Biochemist: The target is an FHA domain-containing protein from the Terrabacteria group: MSSKFGTDPIPALPPTSDLNHLTSNNARLCIISGPQAGITFRLDQIRLVVGRNSPPAVQVDIDLTPCELSSPPMISRRHAELQWVEGELQITDLSSKNGTWVDGEQLTSPAPGLPSAPKVLTTNSKIKFANLETQVVVDGD

The starting nanobody, numbered sequentially along its chain, is: EVQLVESGGGLVQAGGSLRLSCVASGITGPLDNMAWYRQPPGNERDWVATILRRERIYADSVKGRFTVSRDNAKNTLYLQMNSLEPEDTATYYCWDQKRKIWGQGTLVTVSS

Folding the sequences together gives this model.
Amino acid sequence: MSSKFGTDPIPALPPTSDLNHLTSNNARLCIISGPQAGITFRLDQIRLVVGRNSPPAVQVDIDLTPCELSSPPMISRRHAELQWVEGELQITDLSSKNGTWVDGEQLTSPAPGLPSAPKVLTTNSKIKFANLETQVVVDGD
Amino acid sequence: EVQLVESGGGLVQAGGSLRLSCVASGITGPLDNMAWYRQPPGNERDWVATILRRERIYADSVKGRFTVSRDNAKNTLYLQMNSLEPEDTATYYCWDQKRKIWGQGTLVTVSS
Repeated sequence: MSSKFGTDPIPALPPTSDLNHLTSNNARLCIISGPQAGITFRLDQIRLVVGRNSPPAVQVDIDLTPCELSSPPMISRRHAELQWVEGELQITDLSSKNGTWVDGEQLTSPAPGLPSAPKVLTTNSKIKFANLETQVVVDGD
Repeated sequence: EVQLVESGGGLVQAGGSLRLSCVASGITGPLDNMAWYRQPPGNERDWVATILRRERIYADSVKGRFTVSRDNAKNTLYLQMNSLEPEDTATYYCWDQKRKIWGQGTLVTVSS
């Protein structure tokens, strides 16, 4: 069966949910911009704090310190949190100074100093931590 | 000890093709989480492509023209570069993120 035309139905693309299903075993955060573009982080813990390490006082799970685009740094020490909840990857902004965006929409909190509502992430979600561009990718088995 | 050695660079006319190789000695198991970067003369290093277990991710500037691949039996990472442009002139480096090591680089010059 060559290229599908208007037949009923055109075969759908292969079910991407099986190949692109986002799990803690296959999800990565890929840095897209700046000096560390191309670097990936595994998203393989139930909770992952994203930010700038400042050991010993602040230790994050995803350290974006080398990824800063300019000086002074724009990424907060505890900037955001990624969490696996019932098989879904969710992101919360932890009242960061310069914000977190998902697919162009800024995560907002109900009050100053409080975390944002969680936002569900999917395969290829684009996340900005301040001005740093990143993307969720799936690396299947 | 792990070493990365790139080869395959050279002089090529615009519109041409080249295939770069990165031989990874001392690595056991499949090549994973590796990348190609390039440094144009007098400029900062730019990301080109990353290869994970199955996923391959490309910088926008090379999408559709470059393909990263690997041959685990030969411990070799490849970068197939097609439709080369003068702006692709750079030293190309192989990077292993797991081990945080760079190769020595291979020069690609694209003439108009």

Structural biologist: Every structure and change in binding discussed here is predicted rather than measured.

Biochemist: What does T50E+Q97H do to the binder?

Structural biologist: The modelled interaction gets weaker. In the parent sequence, T50 in CDR2 hydrogen-bonds to the backbone of target G38, while Q97 in CDR3 rests against target I39 and bonds to the backbone of T40. The variant has no reliable pose. Either substitution could disturb these backbone contacts, and neither is kept.

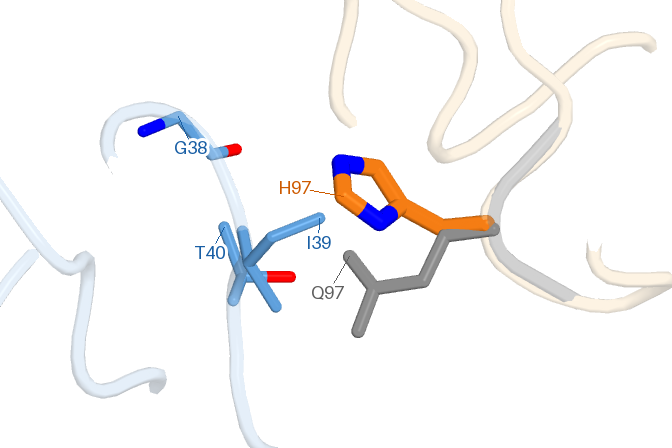
Q97H beside target G38, I39 and T40, with the old side chain gray, the new one orange and target residues blue. These views use one predicted model apiece and draw its polar contacts as dashes; a bond that most other predictions lack is treated as absent in the text.

Biochemist: How about E55N+K98A?

Structural biologist: That is predicted to be beneficial. E55 in CDR2 only grazes target V138 and D139, whereas N55 hydrogen-bonds to the V138 backbone. An amide can donate a hydrogen bond and avoids placing negative charge near D139, which may help. Binder position 98 in CDR3 makes no lasting contact either way, though its contribution cannot be separated.

The pose also shifts. Binder L52 trades packing against target D139 for a bond between its backbone and that of target G140. Binder R53 loses its backbone bond to D139, and I57 leaves target C30. Both substitutions enter the parent sequence.

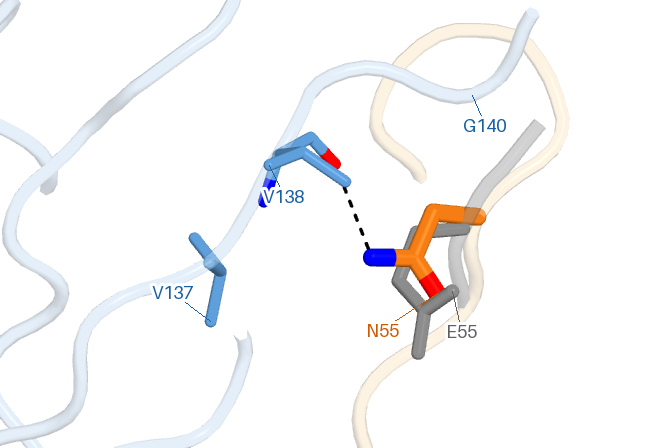
E55N with target V137, V138 and G140.

Biochemist: What happens with L52V?

Structural biologist: The modelled interaction gets much weaker. Besides its backbone bond, this CDR2 leucine lies against target R28 and V137. Valine is shorter and branches closer to the backbone, so it may fail to span that surface. No dependable pose emerges, and L52 stays.

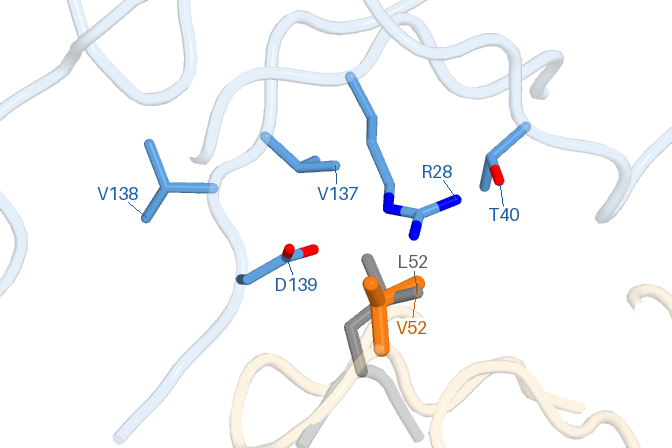
L52V near target R28, V137 and D139.

Biochemist: And R53L, next door?

Structural biologist: It is predicted to be strongly deleterious. Binder R53 lies along target D139 and G140 and hydrogen-bonds to the G140 backbone. Leucine leaves the binder without a convincing placement, perhaps because its side chain offers no hydrogen bonds to this polar, acidic stretch. The parent sequence is unchanged.

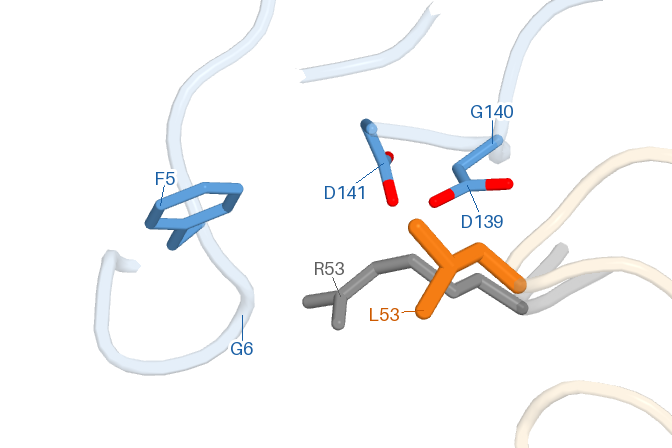
R53L beside target D139, G140 and D141.

Biochemist: What does I57N give?

Structural biologist: A far weaker modelled interaction. I57 in CDR2 makes a hydrophobic contact with target V137, and with asparagine the pose becomes uncertain. The two side chains are broadly similar in size, so I infer that nonpolar character matters here. I57 is retained.

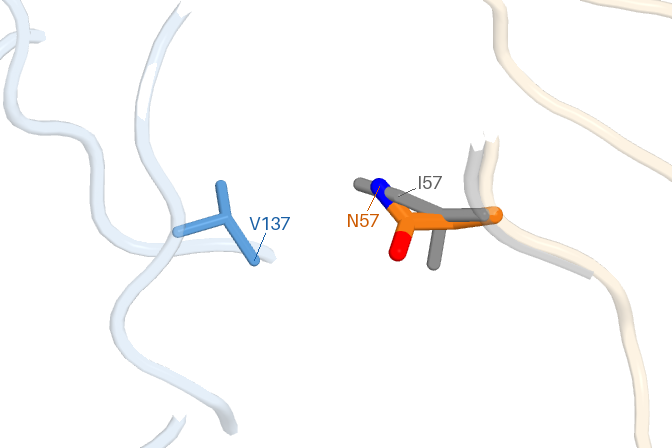
I57N with target V137.

Biochemist: How does N33S+R54K fare?

Structural biologist: The modelled interaction gets stronger. N33 in CDR1 only brushes target R28 and T40, but the smaller S33 hydrogen-bonds to R28. In CDR2, K54 preserves the arginine's packing against target G140 and D141 and adds a hydrogen bond to the D141 backbone. Either new bond could contribute, and both substitutions are carried forward.

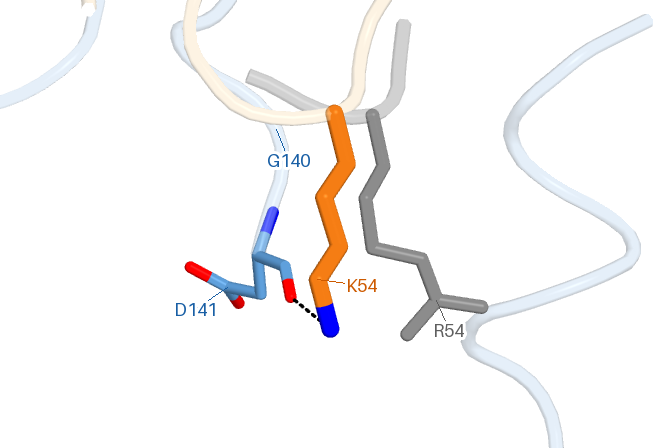
R54K alongside target G140 and D141.

Biochemist: What about L52N+I57L?

Structural biologist: This step is predicted to be highly deleterious and is dropped. Binder L52 packs against target R28 and I57 against target V137, but the variant cannot be placed reliably. Asparagine makes one packing residue polar, while leucine moves the branch point of the other. Either could spoil the fit.

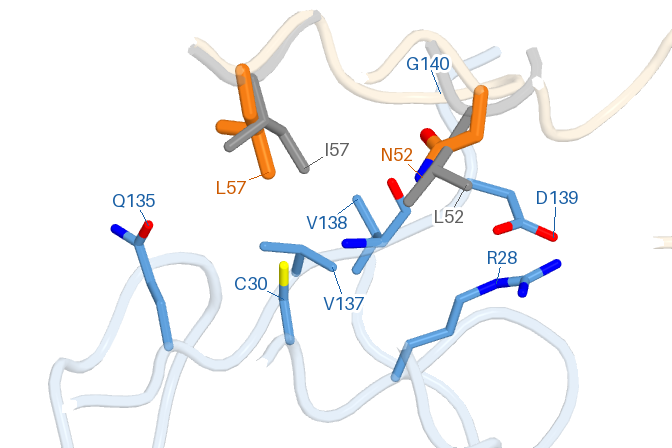
L52N+I57L among target R28, V137 and G140.

Biochemist: And K54S+I57D?

Structural biologist: The modelled interaction weakens sharply, with no trustworthy pose, so the parent sequence stands. Serine is probably too short to reproduce the lysine's contacts with target G140 and D141. Aspartate puts a charge where isoleucine meets target V137, which echoes I57N, although this pair does not isolate the cause.

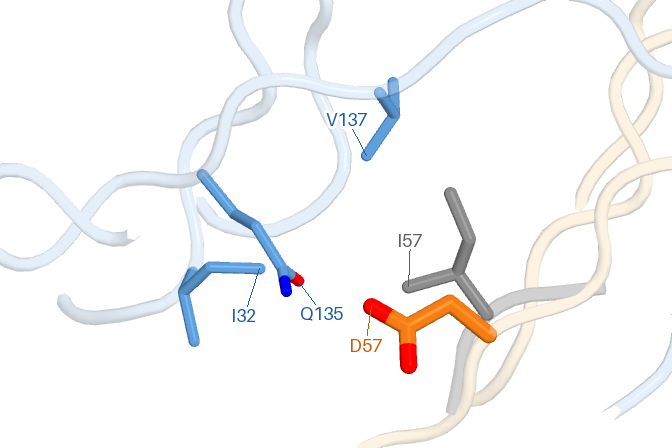
I57D near target I32, Q135 and V137.

Biochemist: What comes of S33E+T50I?

Structural biologist: It is predicted to be very deleterious. Binder S33 bonds to target R28, while T50 now only skims target G38. Glutamate might seem a natural partner for arginine, but it could be too long here, or isoleucine could fit poorly against the target backbone. Without a credible pose the cause stays open. Neither is adopted.

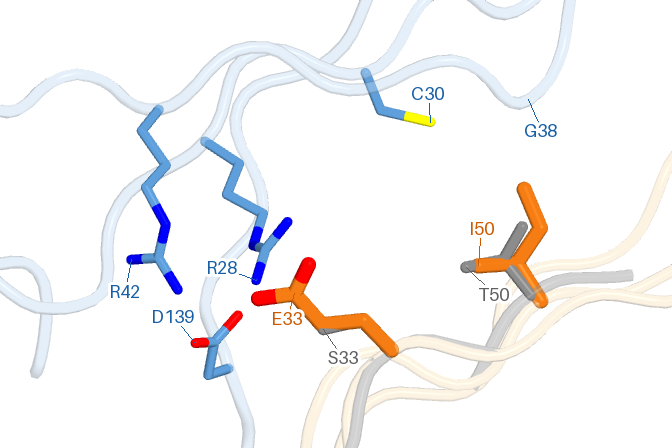
S33E+T50I with target R28, G38 and D139.

Biochemist: What is the effect of N55W?

Structural biologist: The modelled interaction becomes much weaker. Binder N55 uses its small amide to bond to the backbone of target V138. A bulky indole probably cannot match that geometry, and the variant finds no well-defined position on the target. N55 remains.

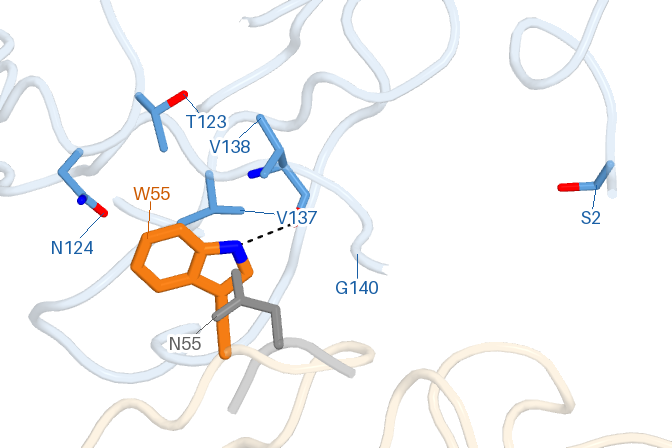
N55W near target V137, V138 and G140.

Biochemist: And N55T+I57A?

Structural biologist: That pair is predicted to be strongly deleterious, leaves the pose unresolved and is discarded. Threonine can hydrogen-bond, but may not reach the backbone of target V138 as asparagine does. Alanine remains nonpolar, but offers target V137 much less surface than isoleucine. Lost reach at either position is a plausible explanation.

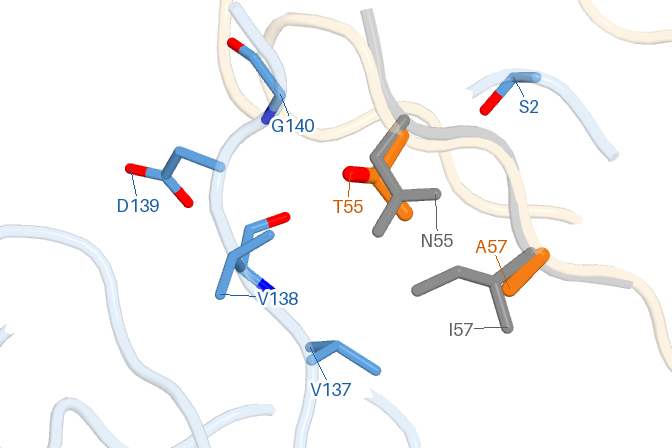
N55T+I57A beside target V137, V138 and D139.

Biochemist: How does R53T+Q97R turn out?

Structural biologist: The modelled interaction gets far weaker, and no reliable arrangement appears. Threonine may be too short to replace the contacts of binder R53 with target D139 and G140. Binder Q97 bonds to both the backbone and side chain of target T40, and arginine, being longer and lacking the amide oxygen, may not manage that. Both substitutions are set aside.

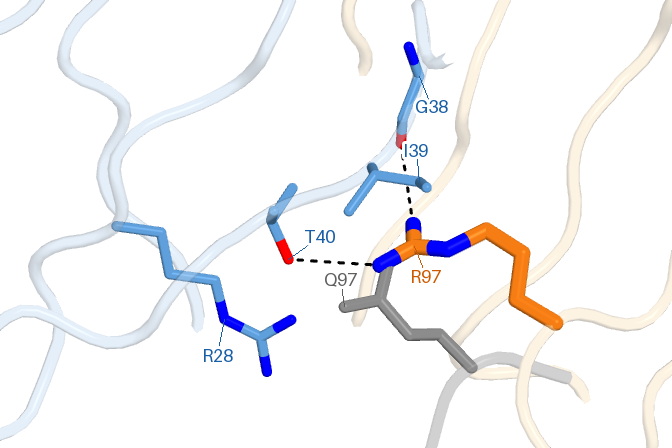
Q97R with target R28, I39 and T40.

Biochemist: What about S33T+L52R?

Structural biologist: The step is predicted to be severely deleterious. Binder S33 and L52 both touch target R28, by a hydrogen bond and by packing respectively. Threonine keeps the hydroxyl but adds a methyl, while arginine would bring positive charge toward R28. Crowding or repulsion is possible, though the pose is too uncertain to tell. The parent sequence holds.

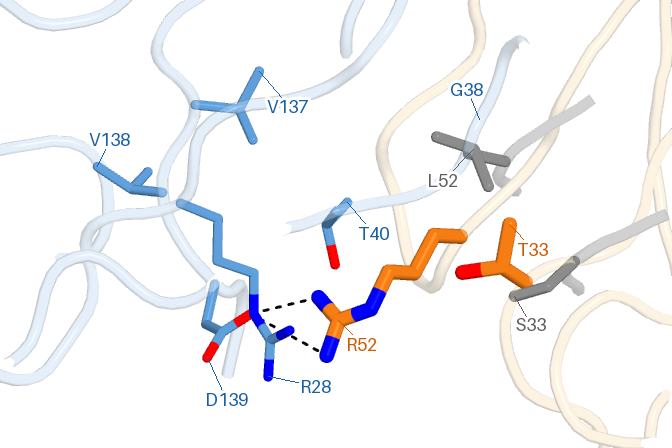
S33T+L52R around target R28, T40 and D139.

Biochemist: And L52F+R56K?

Structural biologist: Here the modelled interaction weakens greatly, without a dependable pose, and neither is kept. R56 in CDR2 has no persistent target contact, so suspicion falls on the aromatic ring replacing leucine against target R28. That would fit a site sensitive to shape, as L52V suggests, but an indirect effect of R56K is not excluded.

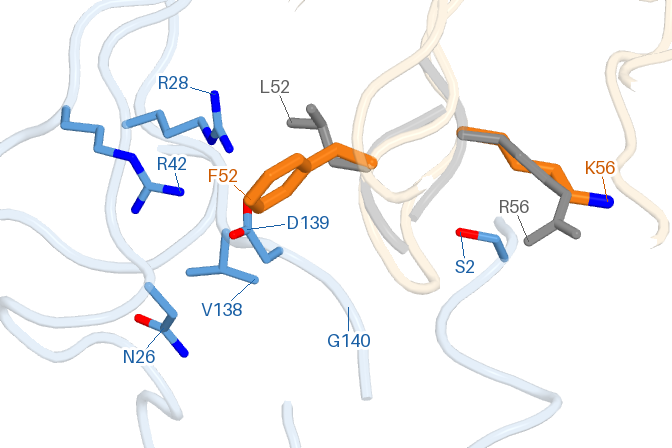
L52F+R56K near target R28, D139 and G140.

Biochemist: What does S33D+R53Q do?

Structural biologist: It is predicted to be beneficial. Binder D33 replaces the serine's hydrogen bond to target R28 with a salt bridge and also bonds to target T40. Q53 gives up the arginine's packing and its bond to target G140, instead using its own backbone to bond to target D139.

The backbones of binder K54 and N55 now bond to D139 too, and T50 regains its bond to the backbone of target G38. In exchange, binder L52 loses its backbone bond with G140, and K54 no longer packs against target D141. The charge pair and the bonds gathered around D139 plausibly outweigh those losses, though neither substitution can take sole credit. Both join the parent sequence.

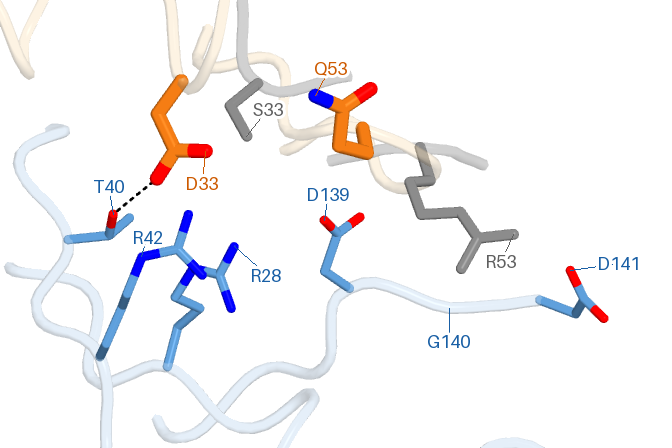
S33D+R53Q with target R28, T40, D139 and G140.

Biochemist: And T50F+N55L?

Structural biologist: The modelled interaction gets much weaker, and the pair is dropped. Binder T50 and N55 bond through their side chains to the backbones of target G38 and V138. Neither nonpolar replacement can do that, which may explain why no reliable pose forms.

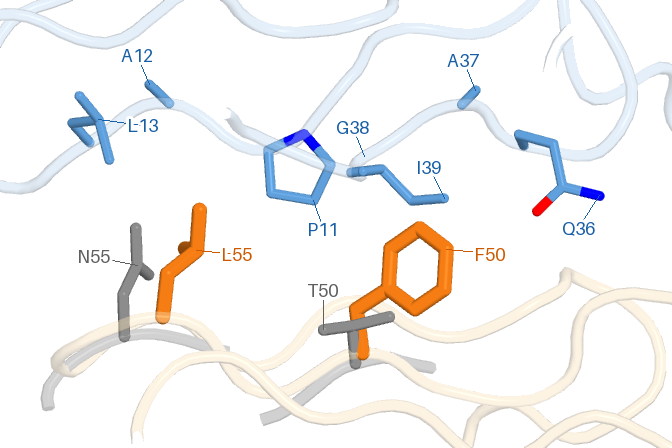
T50F+N55L near target A37, G38 and I39.

Biochemist: How about I57V?

Structural biologist: The modelled interaction gets stronger, so V57 is carried forward. Valine rests against target V137 as isoleucine does, keeping a nonpolar, beta-branched shape with one carbon fewer. Elsewhere, binder D33 comes close to the like charge of target D139, which should not help. The contacts do not explain this gain.

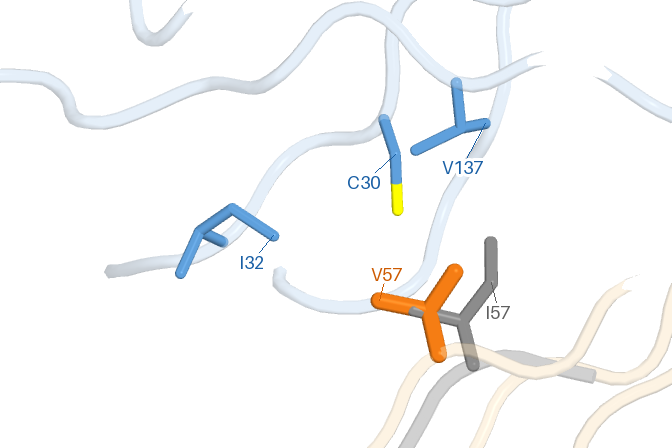
I57V with target C30, I32 and V137.

Biochemist: What happens with L52V+V57L?

Structural biologist: It is predicted to be strongly deleterious and is not kept. Binder V52 retains the leucine's contact with target D139 and adds V137, while L57 keeps target V137 and adds C30. However, binder Q53 and K54 lose their backbone bonds to D139. Q53 now merely lies against target D139 and G140, and K54 leaves G140. Extra packing apparently does not make up for the lost hydrogen bonds.

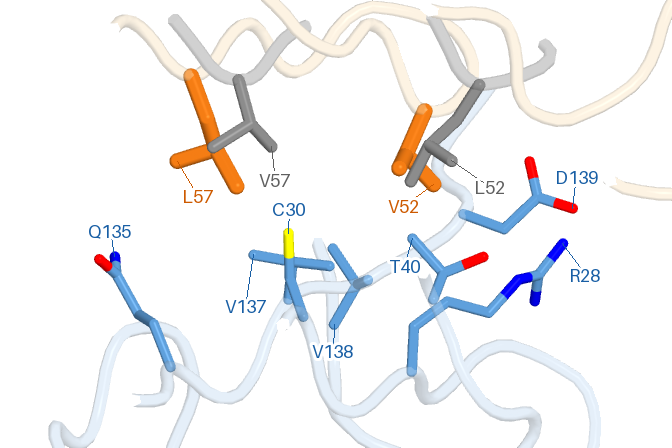
L52V+V57L among target C30, V137 and D139.

Biochemist: After all these steps, which design is best?

Structural biologist: The one carrying N33D+R53Q+R54K+E55N+I57V+K98A, with a confidently modelled interface and far stronger predicted binding than the start: EVQLVESGGGLVQAGGSLRLSCVASGITGPLDDMAWYRQPPGNERDWVATILQKNRVYADSVKGRFTVSRDNAKNTLYLQMNSLEPEDTATYYCWDQARKIWGQGTLVTVSS

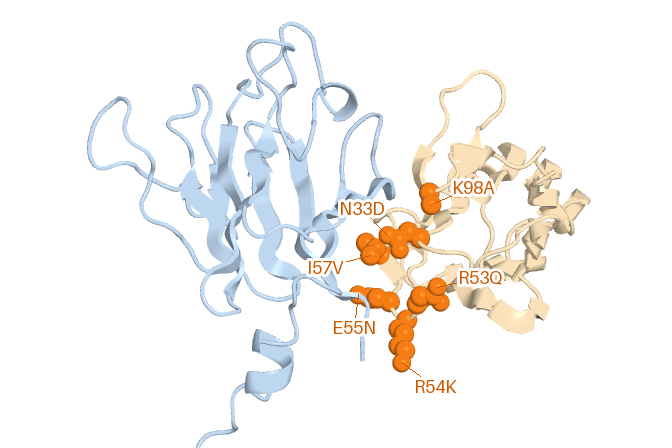
The final complex, target pale blue and binder pale orange, with side chains that differ from the start as orange spheres.

Biochemist: What does this target want from a binder?

Structural biologist: The predictions favor hydrogen bonds to its exposed backbone, from binder Y37, T50, Q97 and N55 to target A37, G38, T40 and V138 respectively. They favor acidic CDR1 residues, D32 and D33, opposite target R42 and R28, and a CDR2 backbone that holds target D139 through positions 53 to 55. Nonpolar support comes from binder W47 against target I32, A37 and G38, leucine at 52, and valine at 57 against target V137. The predictions argue against shortening 52 to valine, leucine at 53, a bulky ring at 55, a polar residue at 57, and extra packing bought at the cost of the bonds to D139.